# Side-chain changes in a minibinder against a Nostocales calcium-binding protein

The target was a calcium-binding protein from Nostocales.

Target sequence: MGWYYYLDDRLHFPFQAKWISRKRPEGRDVEVIEMSPEDDCLHDMFVEVRYQEGTVDDIFSARLSEINPIDVNEETAEAVADWHYWVAQGYEF

Starting binder sequence: QKALERARRFLEALKGLGKPFEVLAKEFEIALNEAEKNGASDKEILAIERKSEKEFRIILRRLAAQ

This is the structural model for those sequences.
Amino acid sequence: MGWYYYLDDRLHFPFQAKWISRKRPEGRDVEVIEMSPEDDCLHDMFVEVRYQEGTVDDIFSARLSEINPIDVNEETAEAVADWHYWVAQGYEF
Amino acid sequence: QKALERARRFLEALKGLGKPFEVLAKEFEIALNEAEKNGASDKEILAIERKSEKEFRIILRRLAAQ
Repeated sequence: MGWYYYLDDRLHFPFQAKWISRKRPEGRDVEVIEMSPEDDCLHDMFVEVRYQEGTVDDIFSARLSEINPIDVNEETAEAVADWHYWVAQGYEF
Repeated sequence: QKALERARRFLEALKGLGKPFEVLAKEFEIALNEAEKNGASDKEILAIERKSEKEFRIILRRLAAQ
């Protein structure tokens, strides 16, 4: 799985991001911890994210296409953008 | 050695993406093979990889514009 390794090599974990989901279009501030397991990334790219709010401390898998990095280094920003361009090619009408 | 391993992973990724990336993958492979033969440093290998990444992004953006 070529994209998985490309991203894993270039994303500097952990990094801060906004996670925008269909249920929460305003987004949530999350920390992106690592790539999800390769076996979960066969058809899409997922990352493990940590959400902390008050007493809530939750870790879950989120689609990388829904992750907008915040104040990250250039290599991380470029790699996420590369994936977003790839997804946009395949999913736009 | 670490740079070479990472570069070889990128090369394998390019080979898996199909025809739009075939020329880039071939040119990158030739450059990596030559660098390995000549005992290139991690810094030199990373520079080769960065050049190929720039071409990769050009192709990505061109495909996204179609």

Every structure and every shift in binding described here was computed, and none was measured.

## Step 1: leucine in place of Arg50

With leucine in place of the starting binder's Arg50, predicted binding was greatly reduced. This helix 3 arginine had held no steady contact with the target, yet the variant could not be placed with confidence. The starting contacts did not explain the loss.

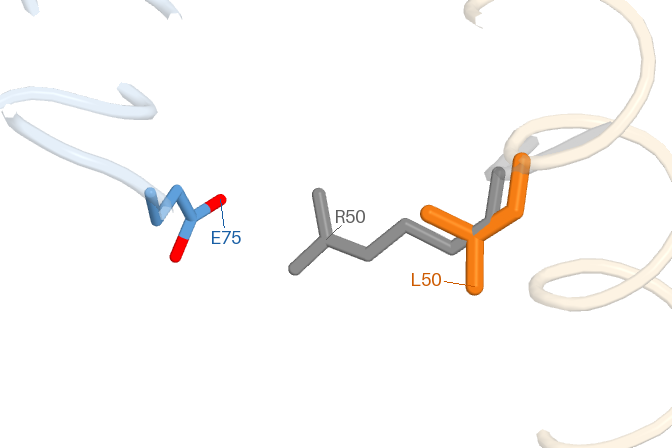
Leucine (orange) in place of binder Arg50 (gray), with target Glu75 (blue). Throughout, dashed lines are the polar contacts of just the one model drawn; a bond that most other predictions lack is treated as absent in the text.

## Step 2: tyrosine in place of Phe10

Tyrosine in place of Phe10, on the binder's helix 1, was predicted to be very damaging. The phenylalanine had rested against target Tyr6, and after the change no reliable binding mode emerged. Tyrosine adds only a hydroxyl, so the site may have lacked either room or a hydrogen-bond partner for that group.

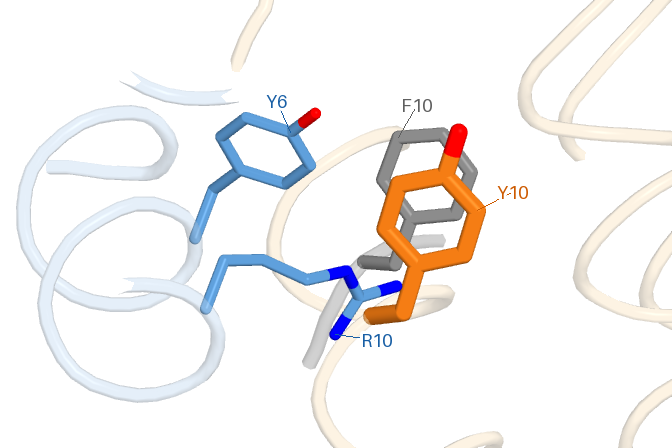
Tyrosine in place of binder Phe10, with target Tyr6 and Arg10.

## Step 3: proline in place of Phe56

Predicted affinity decreased sharply with proline in place of binder Phe56. From helix 3, the aromatic ring had lain against target Trp3 and Tyr6, whereas the variant had no dependable position on the target. Proline lacks the backbone amide hydrogen that a helix relies on, so it probably disturbed helix 3.

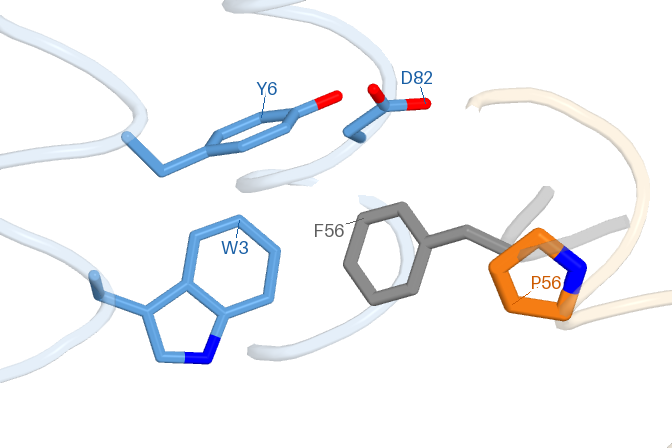
Proline in place of binder Phe56, overlaid on the parent's pose, with target Trp3, Tyr6 and Asp82.

## Step 4: methionine in place of Phe56

Methionine in place of binder Phe56 improved predicted binding, and this variant became the parent sequence for the next change. Methionine kept the packing against target Tyr6 but not that against Trp3. Elsewhere, binder Phe21 lost touch with target Trp86, and binder Glu53 came near the like charges of target Glu78 and Asp82. These contacts did not account for the gain, although a flexible nonpolar chain may have fitted beside Tyr6 more easily than a rigid ring.

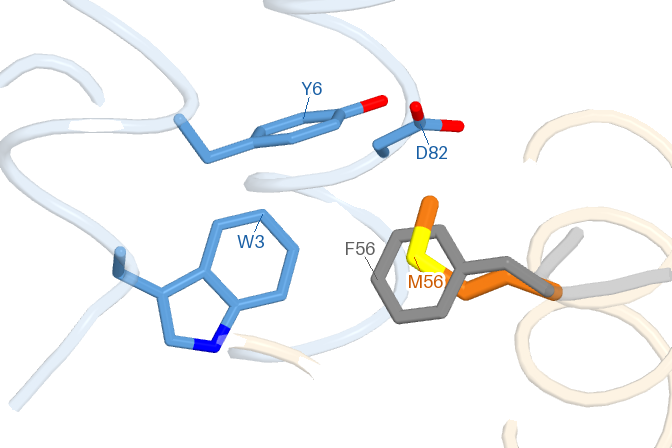
Methionine in place of binder Phe56, with target Trp3, Tyr6 and Asp82.

## Step 5: arginine in place of Leu17

Arginine in place of binder Leu17 strongly reduced predicted binding. The leucine, on helix 1, had nestled against target Trp3 and Trp86, and with arginine the arrangement of the complex became uncertain. A likely reason was the cost of drawing a long, charged side chain out of water into a hydrophobic patch.

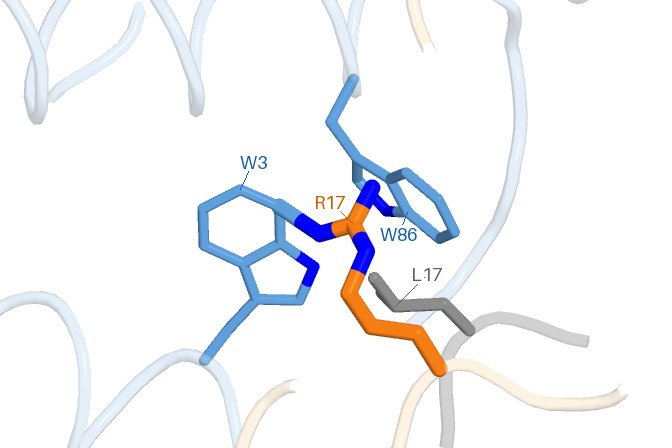
Arginine in place of binder Leu17, with target Trp3 and Trp86.

## Step 6: alanine in place of Ile58

Predicted affinity decreased with alanine in place of Ile58 on the binder's helix 3. Neither residue touched the target consistently, so the interface offered no explanation. The larger isoleucine may have supported the binder's own fold, and it stayed in the parent sequence.

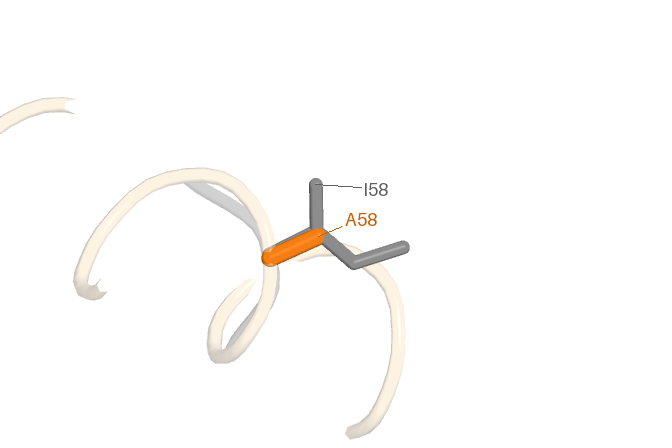
Alanine in place of binder Ile58, with no target residue near enough to be drawn.

## Step 7: serine in place of Arg9

Serine in place of binder Arg9 was predicted to be highly damaging. On helix 1, the arginine had leaned on target Tyr5 and formed a salt bridge with target Asp9. The variant found no convincing fit, perhaps because serine was too short to cover the ring or reach the carboxylate.

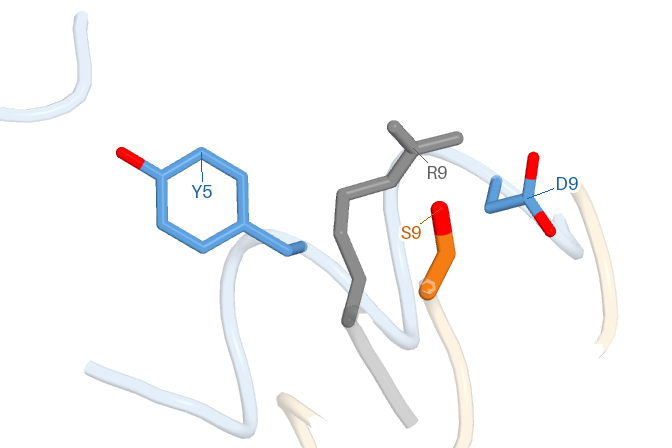
Serine in place of binder Arg9, with target Tyr5 and Asp9.

## Step 8: histidine in place of Arg9

With histidine in place of binder Arg9, predicted affinity increased, and the change joined Met56 in the parent sequence. Histidine still lay against target Tyr5, and it traded the salt bridge with target Asp9 for packing and a hydrogen bond to the same residue. Binder Glu53 was also no longer close to target Glu78 and Asp82. A compact polar ring apparently served both neighbours without a salt bridge, and reduced repulsion at Glu53 may have helped.

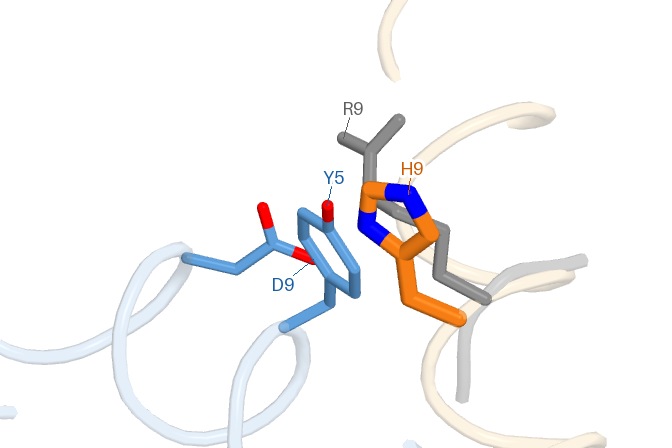
Histidine in place of binder Arg9, with target Tyr5 and Asp9.

## Step 9: lysine in place of Arg6

Lysine in place of binder Arg6 brought a large decrease in predicted affinity. This helix 1 arginine had bridged to target Glu75 and packed along target Asp9 and Arg10, despite sharing the latter's charge. The lysine variant could not be positioned reliably. Positive charge alone thus seemed insufficient, and the flat guanidinium group, with its several hydrogen-bond donors, probably mattered.

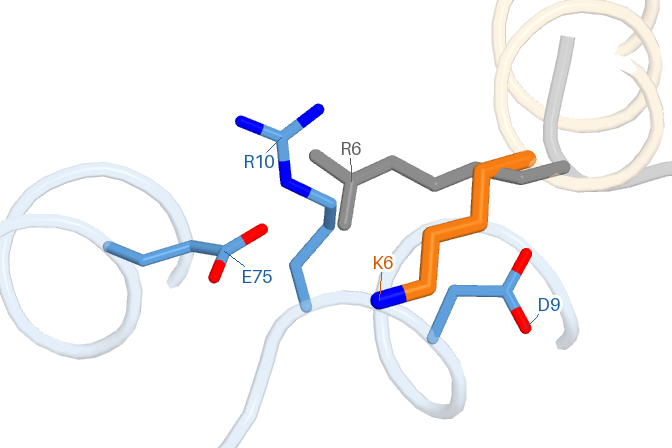
Lysine in place of binder Arg6, with target Asp9, Arg10 and Glu75.

## Step 10: tyrosine in place of Leu17

Predicted binding was much reduced by tyrosine in place of binder Leu17. Where leucine had met target Trp3 and Trp86, tyrosine gave no well-defined complex. Together with the arginine result, this suggested that the tryptophans suited a moderately sized aliphatic group better than a larger one with a polar end.

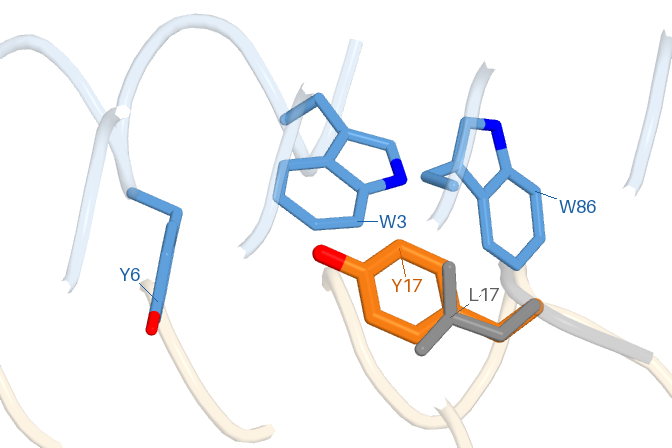
Tyrosine in place of binder Leu17, with target Trp3, Tyr6 and Trp86.

## Step 11: tryptophan in place of Arg6

Tryptophan in place of binder Arg6 was predicted to be severely damaging. Arginine's packing on target Asp9 and Arg10 and its salt bridge to Glu75 gave way to an uncertain placement of the whole binder. An indole is flat but bulky and uncharged, so, with lysine also disfavored, the site appeared to need both arginine's shape and its charge.

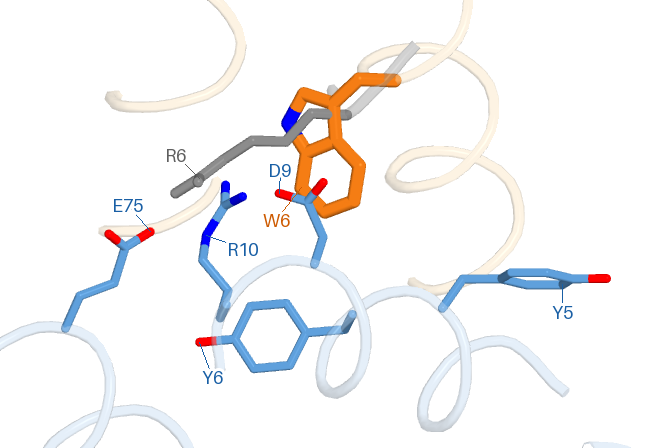
Tryptophan in place of binder Arg6, with target Tyr5, Tyr6, Asp9, Arg10 and Glu75.

## Step 12: arginine in place of Glu53

Predicted affinity decreased steeply with arginine in place of Glu53 on the binder's helix 3. Glutamate had formed a salt bridge with target Arg10, while arginine set a like charge beside it and rested on target Tyr6. Binder Arg57 also lost its hydrogen bond to that tyrosine. Turning attraction into repulsion probably outweighed the new packing.

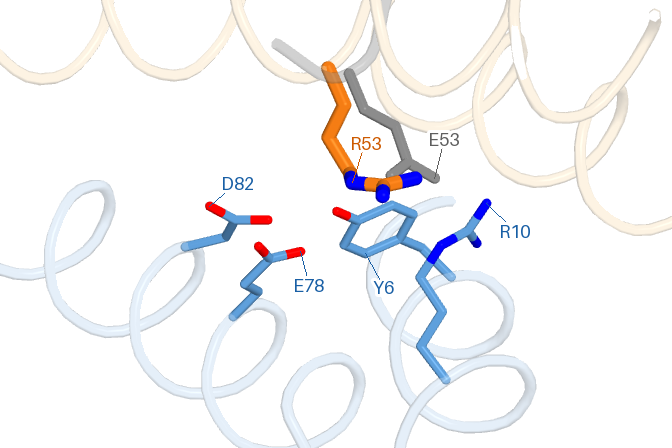
Arginine in place of binder Glu53, with target Tyr6, Arg10, Glu78 and Asp82.

## Step 13: leucine in place of His9

Leucine in place of binder His9 greatly reduced predicted binding. Histidine had touched target Tyr5 and Asp9 and hydrogen-bonded to the latter, but the leucine variant had no trustworthy pose. Across the residues tried here, the apparent requirement was enough bulk to meet Tyr5 together with a donor for Asp9, and leucine offered only the bulk.

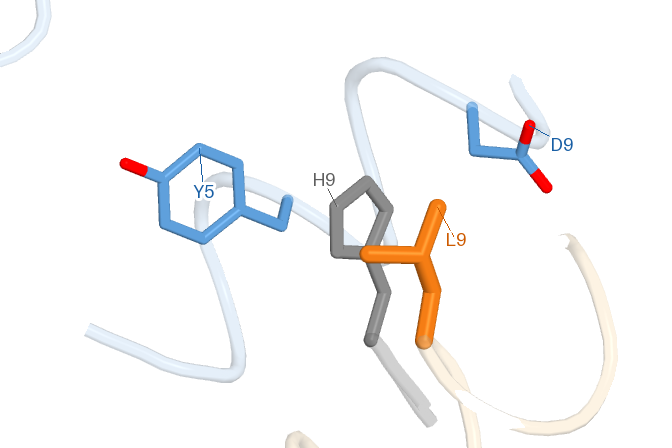
Leucine in place of binder His9, with target Tyr5 and Asp9.

## Step 14: methionine in place of Arg61

Methionine in place of Arg61, on the binder's helix 3, was predicted to be damaging. Both side chains lay against target Tyr85, so the contacts left the difference unexplained. Arginine's charge may have been useful at longer range against this acidic target.

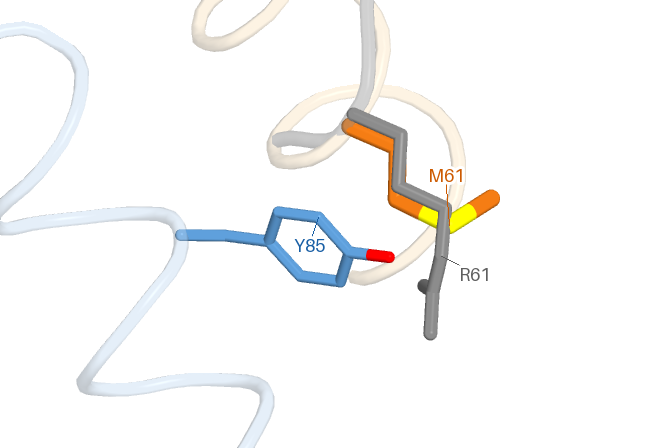
Methionine in place of binder Arg61, with target Tyr85.

## Step 15: methionine in place of Leu60

With methionine in place of binder Leu60, predicted binding was reduced. Leucine, on helix 3, had sat against target Asp82 and Trp86, and methionine met target Trp3 instead. Binder Glu53 also came close to the like charge of target Glu78. The branched leucine may have seated this part of the helix better than the flexible methionine did.

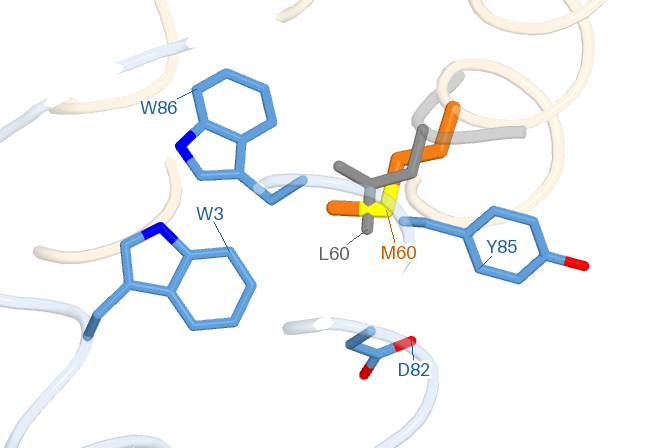
Methionine in place of binder Leu60, with target Trp3, Asp82, Tyr85 and Trp86.

## Step 16: valine in place of Ala64

Valine in place of binder Ala64 caused a large decrease in predicted affinity. Near the end of helix 3, alanine had only grazed target Tyr85 and Gln89, whereas valine packed against both. The fuller contact may have amounted to crowding, and valine's branching next to the backbone also suits a helix less well than alanine's methyl group.

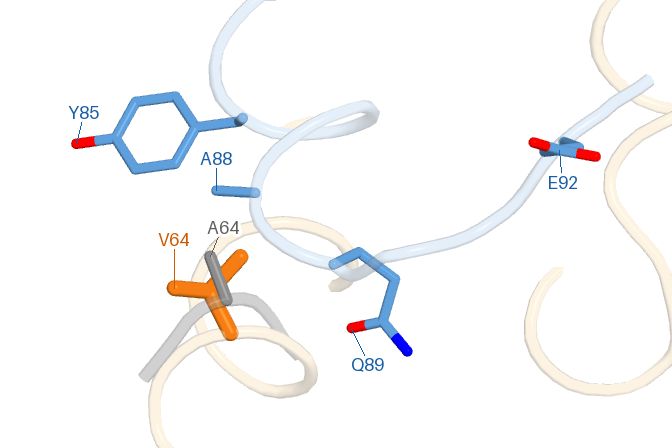
Valine in place of binder Ala64, with target Tyr85, Ala88, Gln89 and Glu92.

## Step 17: leucine in place of Ala13

Predicted binding was improved by leucine in place of binder Ala13, and the change entered the parent sequence alongside His9 and Met56. From helix 1, alanine had contacted target Gly2 and Tyr6. Leucine kept both and reached target Trp3 as well. It probably filled a limited hydrophobic space left open beside the glycine, which has no side chain.

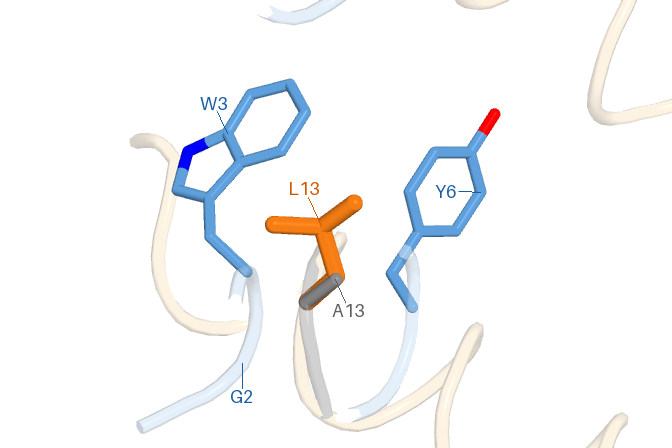
Leucine in place of binder Ala13, with target Gly2, Trp3 and Tyr6.

## Step 18: tyrosine in place of Glu53

Tyrosine in place of binder Glu53 was predicted to be very damaging. The salt bridge to target Arg10 disappeared, and the tyrosine settled against target Glu78 and Asp82, hydrogen-bonding to the latter. Target Tyr6 meanwhile lost both its packing with binder Met56 and its hydrogen bond with binder Arg57. As with arginine here, new contacts seemingly could not repay the disruption around target Arg10 and Tyr6.

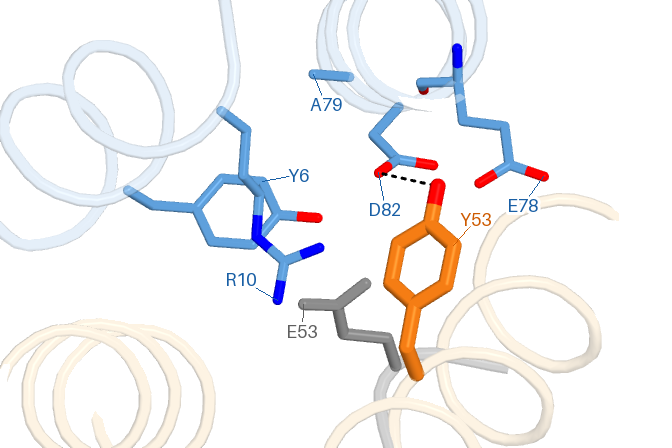
Tyrosine in place of binder Glu53, with target Tyr6, Arg10, Glu78, Ala79 and Asp82.

## Step 19: tyrosine in place of Leu13

Predicted affinity decreased greatly with tyrosine in place of binder Leu13. Leucine had fitted against target Gly2, Trp3 and Tyr6, but with tyrosine the binding mode was left unresolved. The space that alanine seemed to underfill was probably too tight, or too nonpolar, for a rigid ring bearing a hydroxyl.

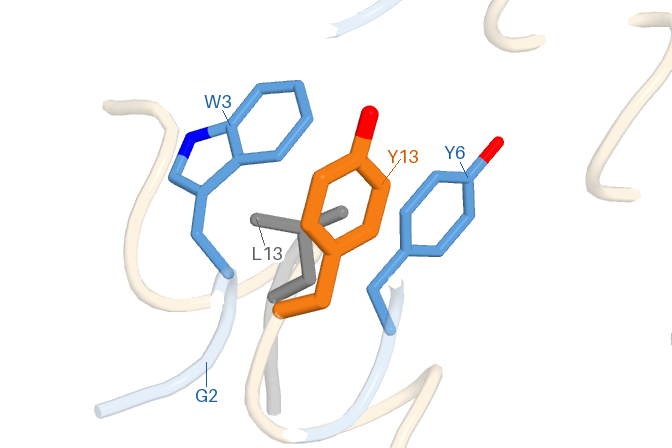
Tyrosine in place of binder Leu13, with target Gly2, Trp3 and Tyr6.

## The final design

The best design was the parent sequence established in step 17, with histidine in place of Arg9, leucine in place of Ala13 and methionine in place of Phe56. Its predicted binding was greatly improved over the start, and its interface was modelled with confidence.

Final binder sequence: QKALERARHFLELLKGLGKPFEVLAKEFEIALNEAEKNGASDKEILAIERKSEKEMRIILRRLAAQ

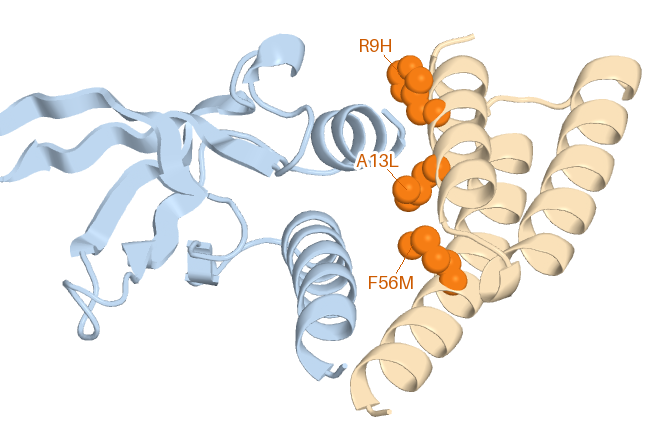
The whole final complex, with the target in pale blue, the binder in pale orange and the side chains that differ from the start as orange spheres.

## What the predictions favored against this target

Against the target's aromatic patch of Trp3, Tyr6 and Trp86, the predictions favored nonpolar side chains of well-matched size: binder Phe10, Leu13 and Leu17 on helix 1, and Met56 and Leu60 on helix 3. An aromatic surface did not always call for aromatic partners, since methionine outdid phenylalanine at binder position 56 and tyrosine was strongly disfavored at 10, 13 and 17.

Around that patch, they favored specific polar pairings. Binder position 9 did best with histidine, which met target Tyr5 and hydrogen-bonded to target Asp9. Binder Arg6 paired with target Glu75, and binder Glu49 and Glu53 with target Arg10. Binder Arg57 bridged to target Glu78 and Asp82 and hydrogen-bonded to Tyr6, although neither it nor binder Glu49 was varied. In the final complex, binder Arg50 formed salt bridges with target Glu74 and Glu78, a possible clue to the effect of leucine there. At the end of helix 3, arginine at 61 and a small alanine at 64 were preferred beside target Tyr85, while the untested binder Leu63 rested on target Gln89.

The predictions argued against proline at binder position 56, a positive charge at 17, valine at 64 and giving up the acid at 53. They also cautioned against changes that looked harmless, such as lysine in place of Arg6, methionine in place of Leu60, or trimming Ile58, which had no steady contact with the target.